The starting design is a 121-residue nanobody that sits against strands and loops of a flavin reductase family protein from Corynebacterium tapiri.

Starting design: QVQLQESGGGLVQAGGSLRLSCAASGRVDNIFRMGWYRQAPGKERELVATIYNVGNARYADSVRGRFTIARDNAKNTVYLQMNSLNPEDTAVYYCNALIIRPRRAESYDYWGQGTQVTVSS

Target: MRRKLTVPTIADVYRAIPTPITAVAARVGEQDIAMVLSSFVALSDDPALVGISVKRGSSTWPLLREATSLGINILTGGHSGLIDSYSLPSHERLVGSTYRADAGAIIIADAPTSLVCHIEREIEMGDHIFVVLAVDNVLHDPKIGRPIVHHQRRVTELMEYQI

In silico complex, binder last:
Amino acid sequence: MRRKLTVPTIADVYRAIPTPITAVAARVGEQDIAMVLSSFVALSDDPALVGISVKRGSSTWPLLREATSLGINILTGGHSGLIDSYSLPSHERLVGSTYRADAGAIIIADAPTSLVCHIEREIEMGDHIFVVLAVDNVLHDPKIGRPIVHHQRRVTELMEYQI
Amino acid sequence: QVQLQESGGGLVQAGGSLRLSCAASGRVDNIFRMGWYRQAPGKERELVATIYNVGNARYADSVRGRFTIARDNAKNTVYLQMNSLNPEDTAVYYCNALIIRPRRAESYDYWGQGTQVTVSS
Repeated sequence: MRRKLTVPTIADVYRAIPTPITAVAARVGEQDIAMVLSSFVALSDDPALVGISVKRGSSTWPLLREATSLGINILTGGHSGLIDSYSLPSHERLVGSTYRADAGAIIIADAPTSLVCHIEREIEMGDHIFVVLAVDNVLHDPKIGRPIVHHQRRVTELMEYQI
Repeated sequence: QVQLQESGGGLVQAGGSLRLSCAASGRVDNIFRMGWYRQAPGKERELVATIYNVGNARYADSVRGRFTIARDNAKNTVYLQMNSLNPEDTAVYYCNALIIRPRRAESYDYWGQGTQVTVSS
């Protein structure tokens, strides 16, 4: 609860909206680069397109955008170490993770869904860049855990409802 | 287990064409990508072309514009159309299938036995 009367910022309002947690990762040169984002959106089935929103000032995106192929990995509670690594240099974030590269795209172990993508276009959108990516391949195993979401500065798991 | 059966190799004159085929059988439902590699005498095996489930293809620079990879999902078969062949394309060509399991990111490579392509000058 607030301790004083304040008007919520637009950022406060956005934090109240639950979002999926993903890792965007690629091998660029000799470094394995990762960025954890909560801005993933499915855009189109045909052609298969997805989107992510990144800050213009990101120090990580300029590295990842050089990859010919990118992995987008839907994370679970088992990936908390990776989620907590966002304060590390981008090439150090995967040290405690199990993963593999395929043609530069990084596929993180035990993600229920991984997408292999390439950048279709980048669109400037205020203080962010919206990145449209074409999906080249998919790994999906619905038996692997539940996706986690970012909500009110917290990470939580989804619960099934029987309605 | 995946089994790969290659066909279509042979002898061809420089400038000619060949089409390689690779049929996959067994547990084919989880193939992540298929592709062709080649190995010339005294050289390491090198990537020629790959194709993903959604149909996107990637090519080695040395074959771009001359080779085309395609797949027939109904037959679990990939093809390599090789045009404008030159003697440097002479090699054993191997079909490869890669399975990646999300659990632990485990991967399994399966290889055909190879088919000889010989390009005479």

Structures, and any gain or loss in binding, are computed rather than measured. Numbering is sequential along each chain and follows no antibody scheme.

In the binder's CDR1 loop, Phe32 rests on a patch including target Ile107, Asn137 and Leu139, while Arg33 forms a salt bridge with target Asp102. CDR2 gathers around target Asp136 and Asn137. CDR3 reaches target Arg100, Asp110 and Ile144.

## Mutant 1

Following p.Asn56Leu + p.Ile100Leu, how does the binder compare with the starting design?

It is predicted to bind worse, and is set aside. Leucine cannot reproduce the side-chain hydrogen bond from binder Asn56 to target Asp136, and it branches differently from binder Ile100, which lies against target Arg100 and Leu139. No reliable pose shows which matters.

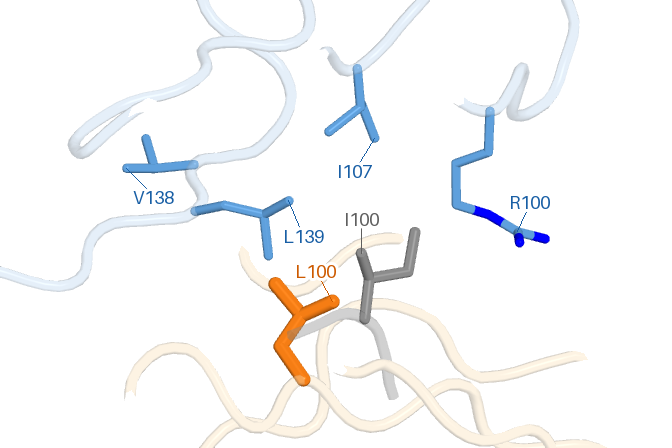
Binder p.Ile100Leu is overlaid on the earlier pose, old side chain gray and new orange, with target Arg100, Ile107, Val138 and Leu139 in blue. Only one of the repeated predictions is pictured each time, with dashes for its possible hydrogen bonds; the text follows the consensus of the predictions, so the two can differ.

## Mutant 2

Briefly, how does p.Phe32Ser + p.Ile100Leu + p.Arg104Gly change binding?

It erodes predicted binding, so the starting design stays. Serine gives up the broad packing surface of binder Phe32, and glycine may loosen the backbone that hydrogen-bonds to target Asp110. Both explanations are tentative, since the mutant's placement is uncertain.

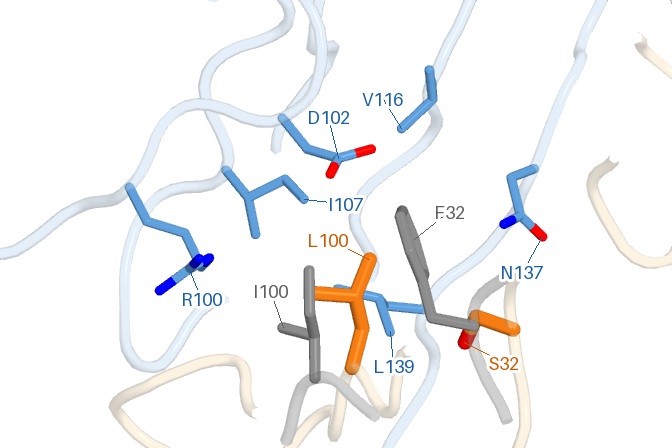
Binder p.Phe32Ser + p.Ile100Leu is overlaid on the earlier pose near target Arg100, Ile107, Asn137 and Leu139.

## Mutant 3

What's the verdict on p.Tyr52Ser + p.Arg103Ile?

Very favorable: predicted binding is far stronger, and this becomes the working design. Where tyrosine only leaned on target Asp136 and Asn137, binder Ser52 hydrogen-bonds to the backbone of that aspartate. Binder Phe32, Asn53 and Val54 now reach target Val138, although the phenylalanine leaves target Asp102 and Val116. Binder Ile103 meets target Ile144, as arginine did. The small serine may let CDR2 settle closer, but neither substitution is tested alone.

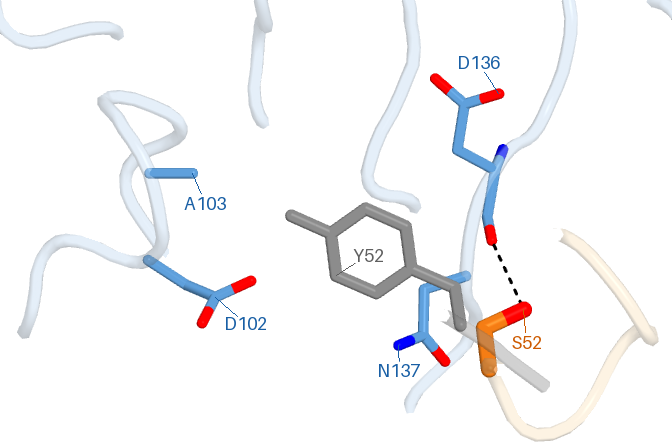
Binder p.Tyr52Ser appears with target Asp136 and Asn137.

## Mutant 4

True or false: p.Ser52Ala + p.Ser107Tyr binds less tightly than the working design?

True, and by a wide predicted margin, so it is dropped. Alanine has no hydroxyl to offer the backbone of target Asp136, and tyrosine may be too large to replace the serine bonded to target Arg100. The new contacts cannot be trusted.

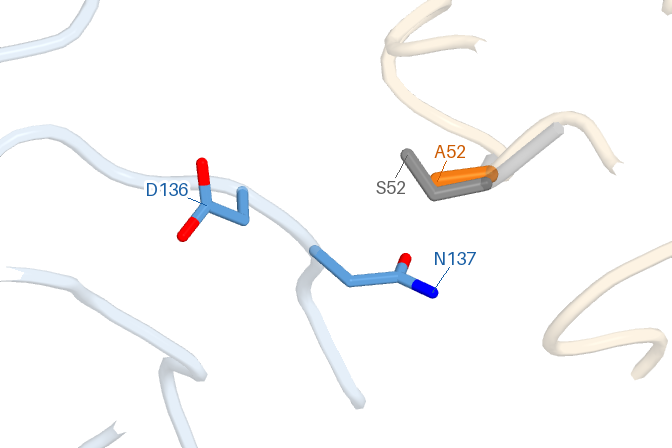
Binder p.Ser52Ala appears with target Asp136 and Asn137.

## Mutant 5

After p.Pro102Phe + p.Ser107Asp, how does the binder compare with the working design?

It is predicted to bind far worse and is not kept. Binder Pro102 fits against target Leu139, Asp141 and Ile144, where a phenyl ring may crowd. Aspartate looks a natural partner for target Arg100, but no dependable pose supports that pairing.

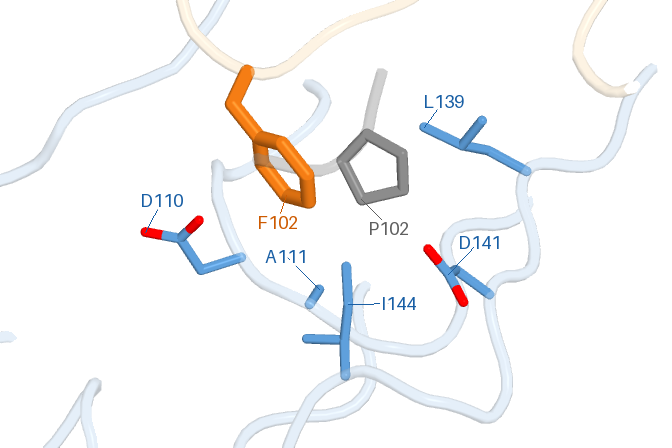
Binder p.Pro102Phe is overlaid on the earlier pose near target Asp110, Leu139, Asp141 and Ile144.

## Mutant 6

What does p.Ser52Asn + p.Ile100Val + p.Glu106Ile do to binding?

It sharply erodes computed binding and is discarded. Asparagine may be too long for the serine's place beside target Asp136, while valine offers less surface to target Arg100 and Leu139. Binder Glu106 has no consistent partner to lose. Without a clear pose, the cause remains open.

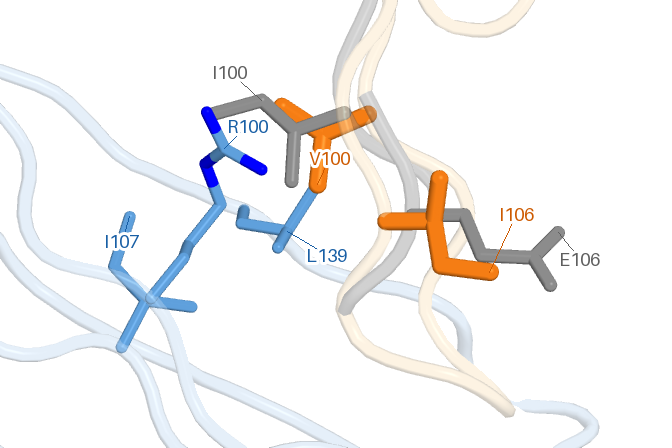
Binder p.Ile100Val + p.Glu106Ile is overlaid on the earlier pose near target Arg100, Ile107 and Leu139.

## Mutant 7

What's the verdict on p.Asn30His + p.Phe32Thr + p.Asn56Lys?

Indifferent: predicted binding hardly moves, and the working design stands. Binder Thr32 keeps the backbone hydrogen bond to target Asn137 but sheds most of the ring's packing, and binder His30 finds no lasting contact. Binder Lys56 touches target Asp136 without the former hydrogen bond. Other gains may compensate: binder Arg58 forms a salt bridge with that aspartate, and binder Ile100 reaches target Asp102 and Ile107.

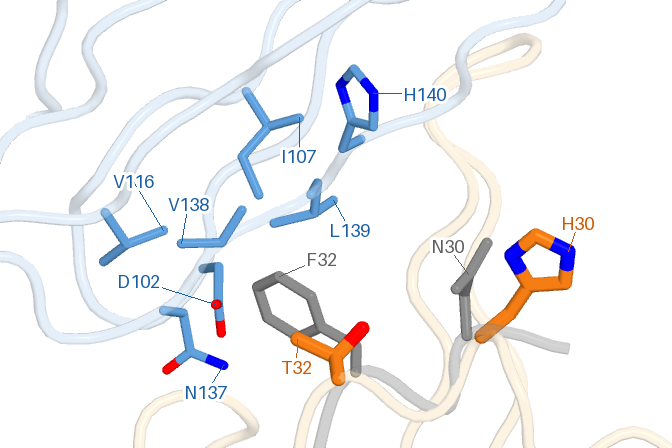
Binder p.Asn30His + p.Phe32Thr appears with target Ile107, Asn137, Leu139 and His140.

## Mutant 8

Is it true that p.Pro102Tyr + p.Ser107Glu binds less tightly than the working design?

Yes, modelled binding is far weaker, and the mutant is left behind. As in mutant 5, an aromatic ring replaces the proline beside target Asp141 and Ile144, and an acid replaces the serine bonded to target Arg100. Again no convincing pose results, and either substitution could be responsible.

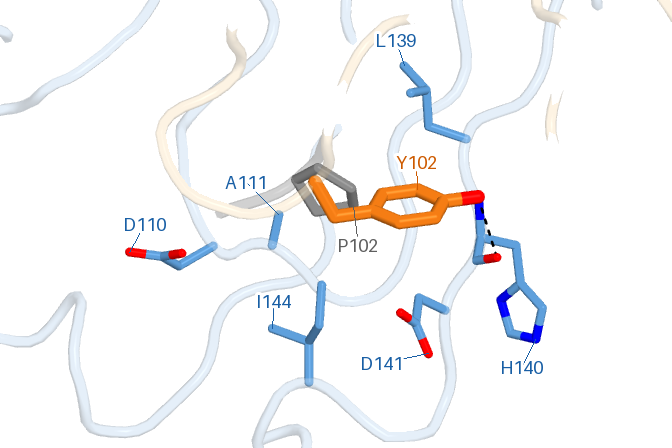
Binder p.Pro102Tyr appears with target Asp110, Leu139, Asp141 and Ile144.

## Mutant 9

Following p.Arg104Lys + p.Glu106Lys, how does the binder compare with the working design?

It is predicted to bind better, and both substitutions carry forward. Binder Lys104 keeps the hydrogen bond to target Asp110, made through its backbone, while binder Lys106 merely grazes target Arg100. The contacts do not explain the gain, though a more positive loop may suit this aspartate-rich site.

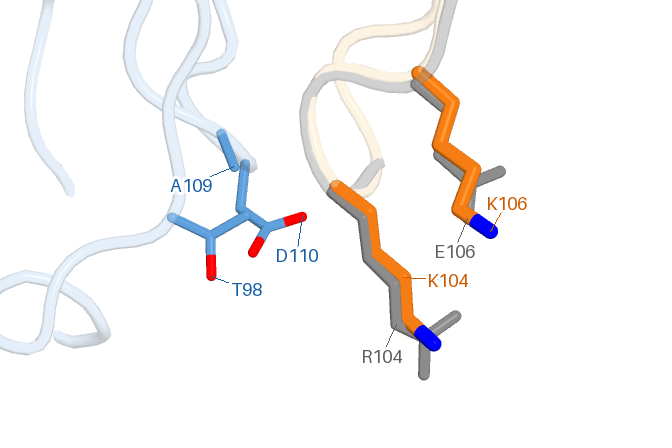
Binder p.Arg104Lys + p.Glu106Lys appears with target Thr98, Ala109 and Asp110.

## Mutant 10

In short, how does p.Phe32Ala + p.Ser107Met change binding?

It greatly weakens predicted binding and is not adopted. Binder Ala32 only brushes target Asn137 and Leu139, and binder Met107 trades a hydrogen bond with target Arg100 for packing there and on target Asp102. Binder Asn53 loses its bond to target Asn137. Target Arg100 also loses contact with binder Ile100 and lies near the like charge of binder Lys106, which may repel it.

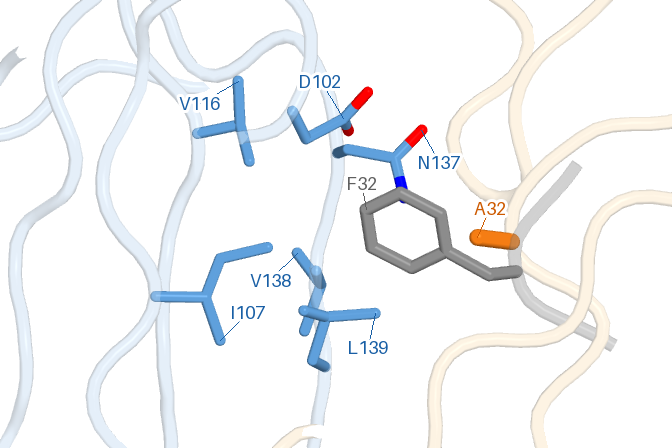
Binder p.Phe32Ala appears with target Ile107, Asn137, Val138 and Leu139.

## Mutant 11

What's the verdict on p.Ser52Thr + p.Lys106Gln?

Unfavorable: computed binding is far weaker, so neither is kept. Binder Thr52 preserves serine's contacts, yet binder Asn53 loses its hydrogen bond to target Asn137, perhaps nudged by the added methyl group. Binder Gln106 gives up a positive charge and a faint touch on target Arg100, and binder Ala105 leaves target Tyr99. These modest shifts only partly explain so large a drop.

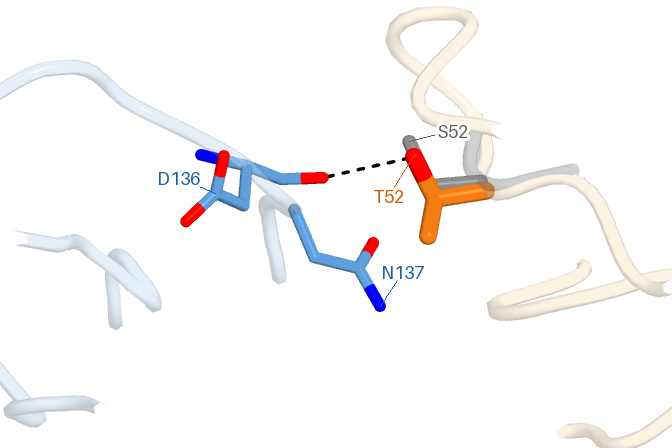
Binder p.Ser52Thr appears with target Asp136 and Asn137.

## Mutant 12

True or false: p.Ser52Tyr + p.Ile103Arg binds less tightly than the working design?

True, predicted binding falls steeply, and the working design holds. This reversal of mutant 3 removes the hydrogen bond to the backbone of target Asp136, and binder Phe32 and Val54 leave target Val138. Binder Arg103 still meets target Ile144, so the contacts point toward the tyrosine without proving it responsible.

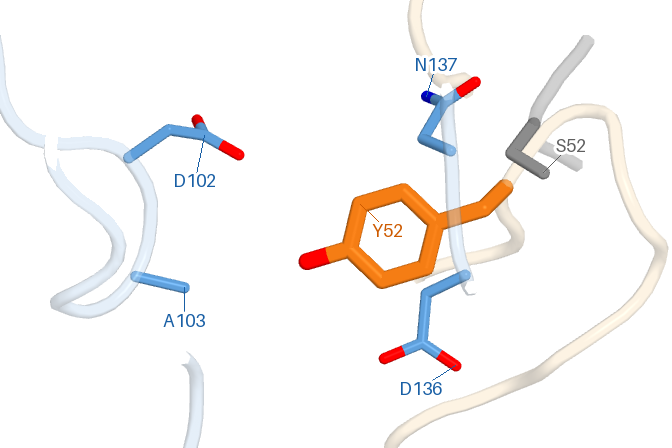
Binder p.Ser52Tyr appears with target Asp102, Ala103, Asp136 and Asn137.

## Mutant 13

With p.Ser52Tyr + p.Ile103Pro, how does the binder compare with the working design?

It is expected to bind far worse and is dropped. Tyrosine again displaces the serine bonded to target Asp136, while proline may distort the loop beside target Ile144. The mutant's placement is too uncertain to check either idea.

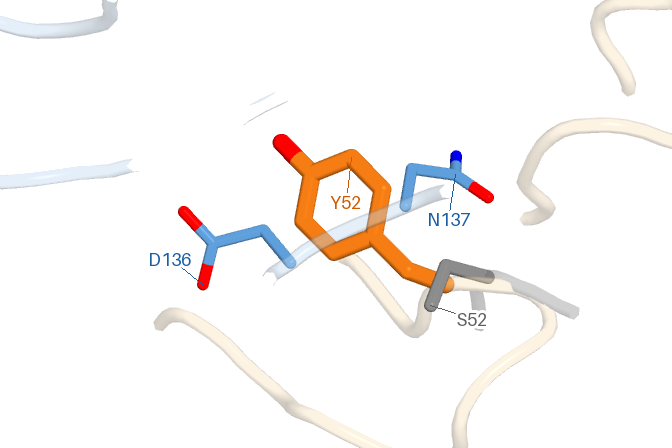
Binder p.Ser52Tyr appears with target Asp136 and Asn137.

## Mutant 14

Briefly, what does p.Arg33Trp + p.Ser52Asn do to binding?

It severely erodes predicted binding and goes no further. Uncharged tryptophan cannot keep the salt bridge to target Asp102, and asparagine may fit poorly against target Asp136. No trustworthy pose separates these effects.

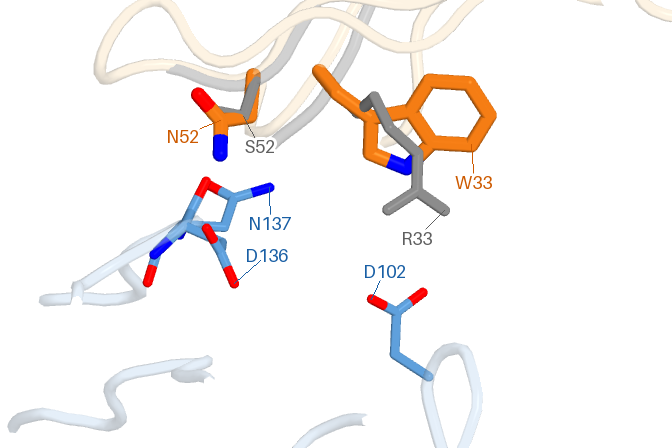
Binder p.Arg33Trp + p.Ser52Asn is overlaid on the earlier pose near target Asp102, Asp136 and Asn137.

## Mutant 15

What's the verdict on p.Asn53His + p.Ser107Leu?

Unfavorable: modelled binding is much weaker, and the mutant is set aside. Binder Asn53 hydrogen-bonds to target Asn137 and the backbone of target Val138, a geometry histidine may not match. Leucine has no hydroxyl for target Arg100. Where the new side chains sit is unresolved.

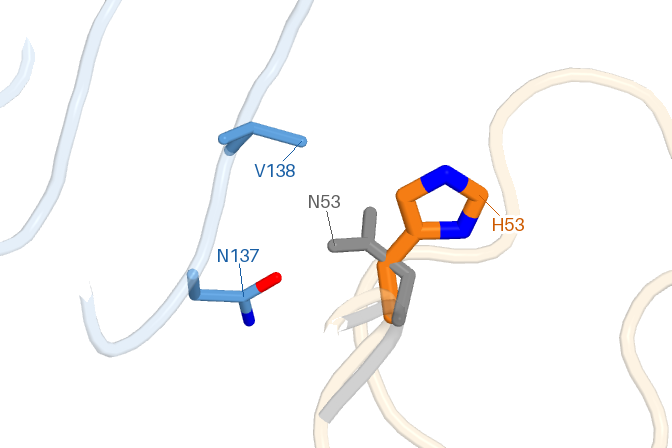
Binder p.Asn53His appears with target Asn137 and Val138.

## Mutant 16

Is it true that p.Val54Leu + p.Ile103Val binds less tightly than the working design?

No, predicted binding is roughly equal, and the working design is unchanged. Binder Leu54 adds target Val135 and Asn137 to valine's contacts, and binder Asn56 gains a hydrogen bond to the backbone of target Asp136. Binder Val103 still reaches target Ile144. The extra contacts bring no evident net benefit.

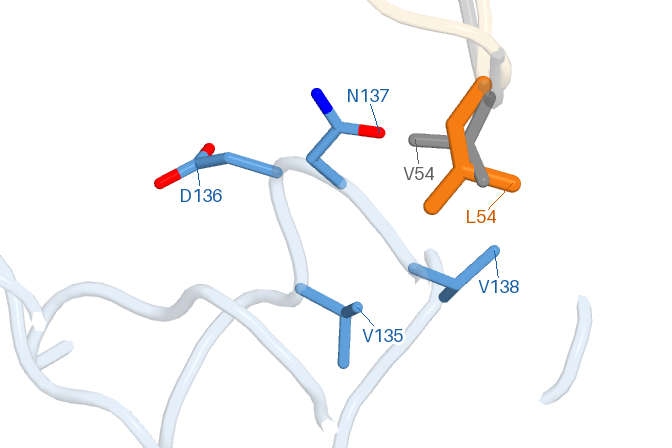
Binder p.Val54Leu appears with target Val135, Asp136, Asn137 and Val138.

## Mutant 17

Following p.Asn56Lys + p.Leu98Val + p.Pro102Asn, how does the binder compare with the working design?

It is predicted to bind better and becomes the working design. Binder Asn102 keeps proline's backbone bond with target Asp110, touches target Leu139, and adds hydrogen bonds to the backbone of target Ala111 and Pro112. Binder Lys56 stays against target Asp136, while binder Val98 loses a slight contact with target Asp102. Binder Ser107 now rests on target Arg100 without a hydrogen bond. The new amide plausibly helps, but its contribution is not isolated.

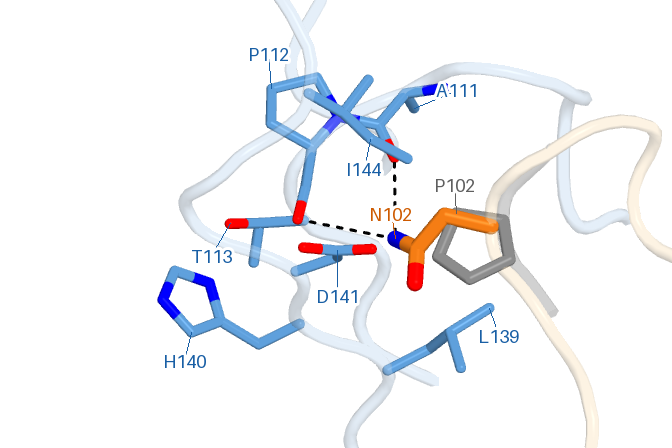
Binder p.Pro102Asn appears with target Ala111, Pro112, Leu139, Asp141 and Ile144.

## The resulting design

Mutant 17 is the best overall, carrying p.Tyr52Ser + p.Asn56Lys + p.Leu98Val + p.Pro102Asn + p.Arg103Ile + p.Arg104Lys + p.Glu106Lys. It is predicted to bind far better than the start, with moderate confidence in the modelled interface.

Its sequence: QVQLQESGGGLVQAGGSLRLSCAASGRVDNIFRMGWYRQAPGKERELVATISNVGKARYADSVRGRFTIARDNAKNTVYLQMNSLNPEDTAVYYCNAVIIRNIKAKSYDYWGQGTQVTVSS

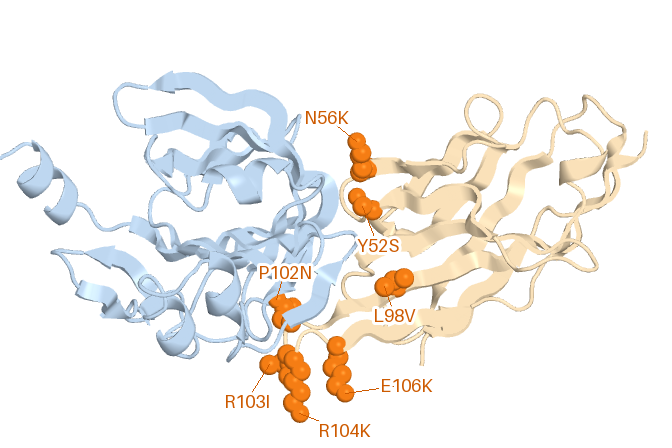
The whole complex shows the target in pale blue and the binder in pale orange, with side chains that differ from the start as orange spheres.

## What does this target want from a binder?

The predictions favor a close fit along the target strand from Asp136 to Leu139. On the binder, that means a small hydroxyl side chain at Ser52, an amide at Asn53 and an aliphatic residue at 54. Binder Phe32 supplies packing and a backbone hydrogen bond, although a threonine mutant that keeps this bond fares comparably. Binder Arg33 supplies a positive charge for target Asp102.

In the binder's CDR3, they favor Ile100 against target Arg100 and Leu139, an asparagine at binder 102 bonding to the target backbone, and isoleucine or valine at binder 103 against target Ile144. They also favor lysines at binder 104 and 106 as a pair, and a small serine at binder 107 beside target Arg100.

Because substitutions always come in groups, what to avoid is inferred. In the binder, the predictions argue against replacing Ser52, even with threonine, enlarging Ser107, reshaping Ile100, shrinking Phe32 to alanine or serine, or placing an aromatic ring at 102.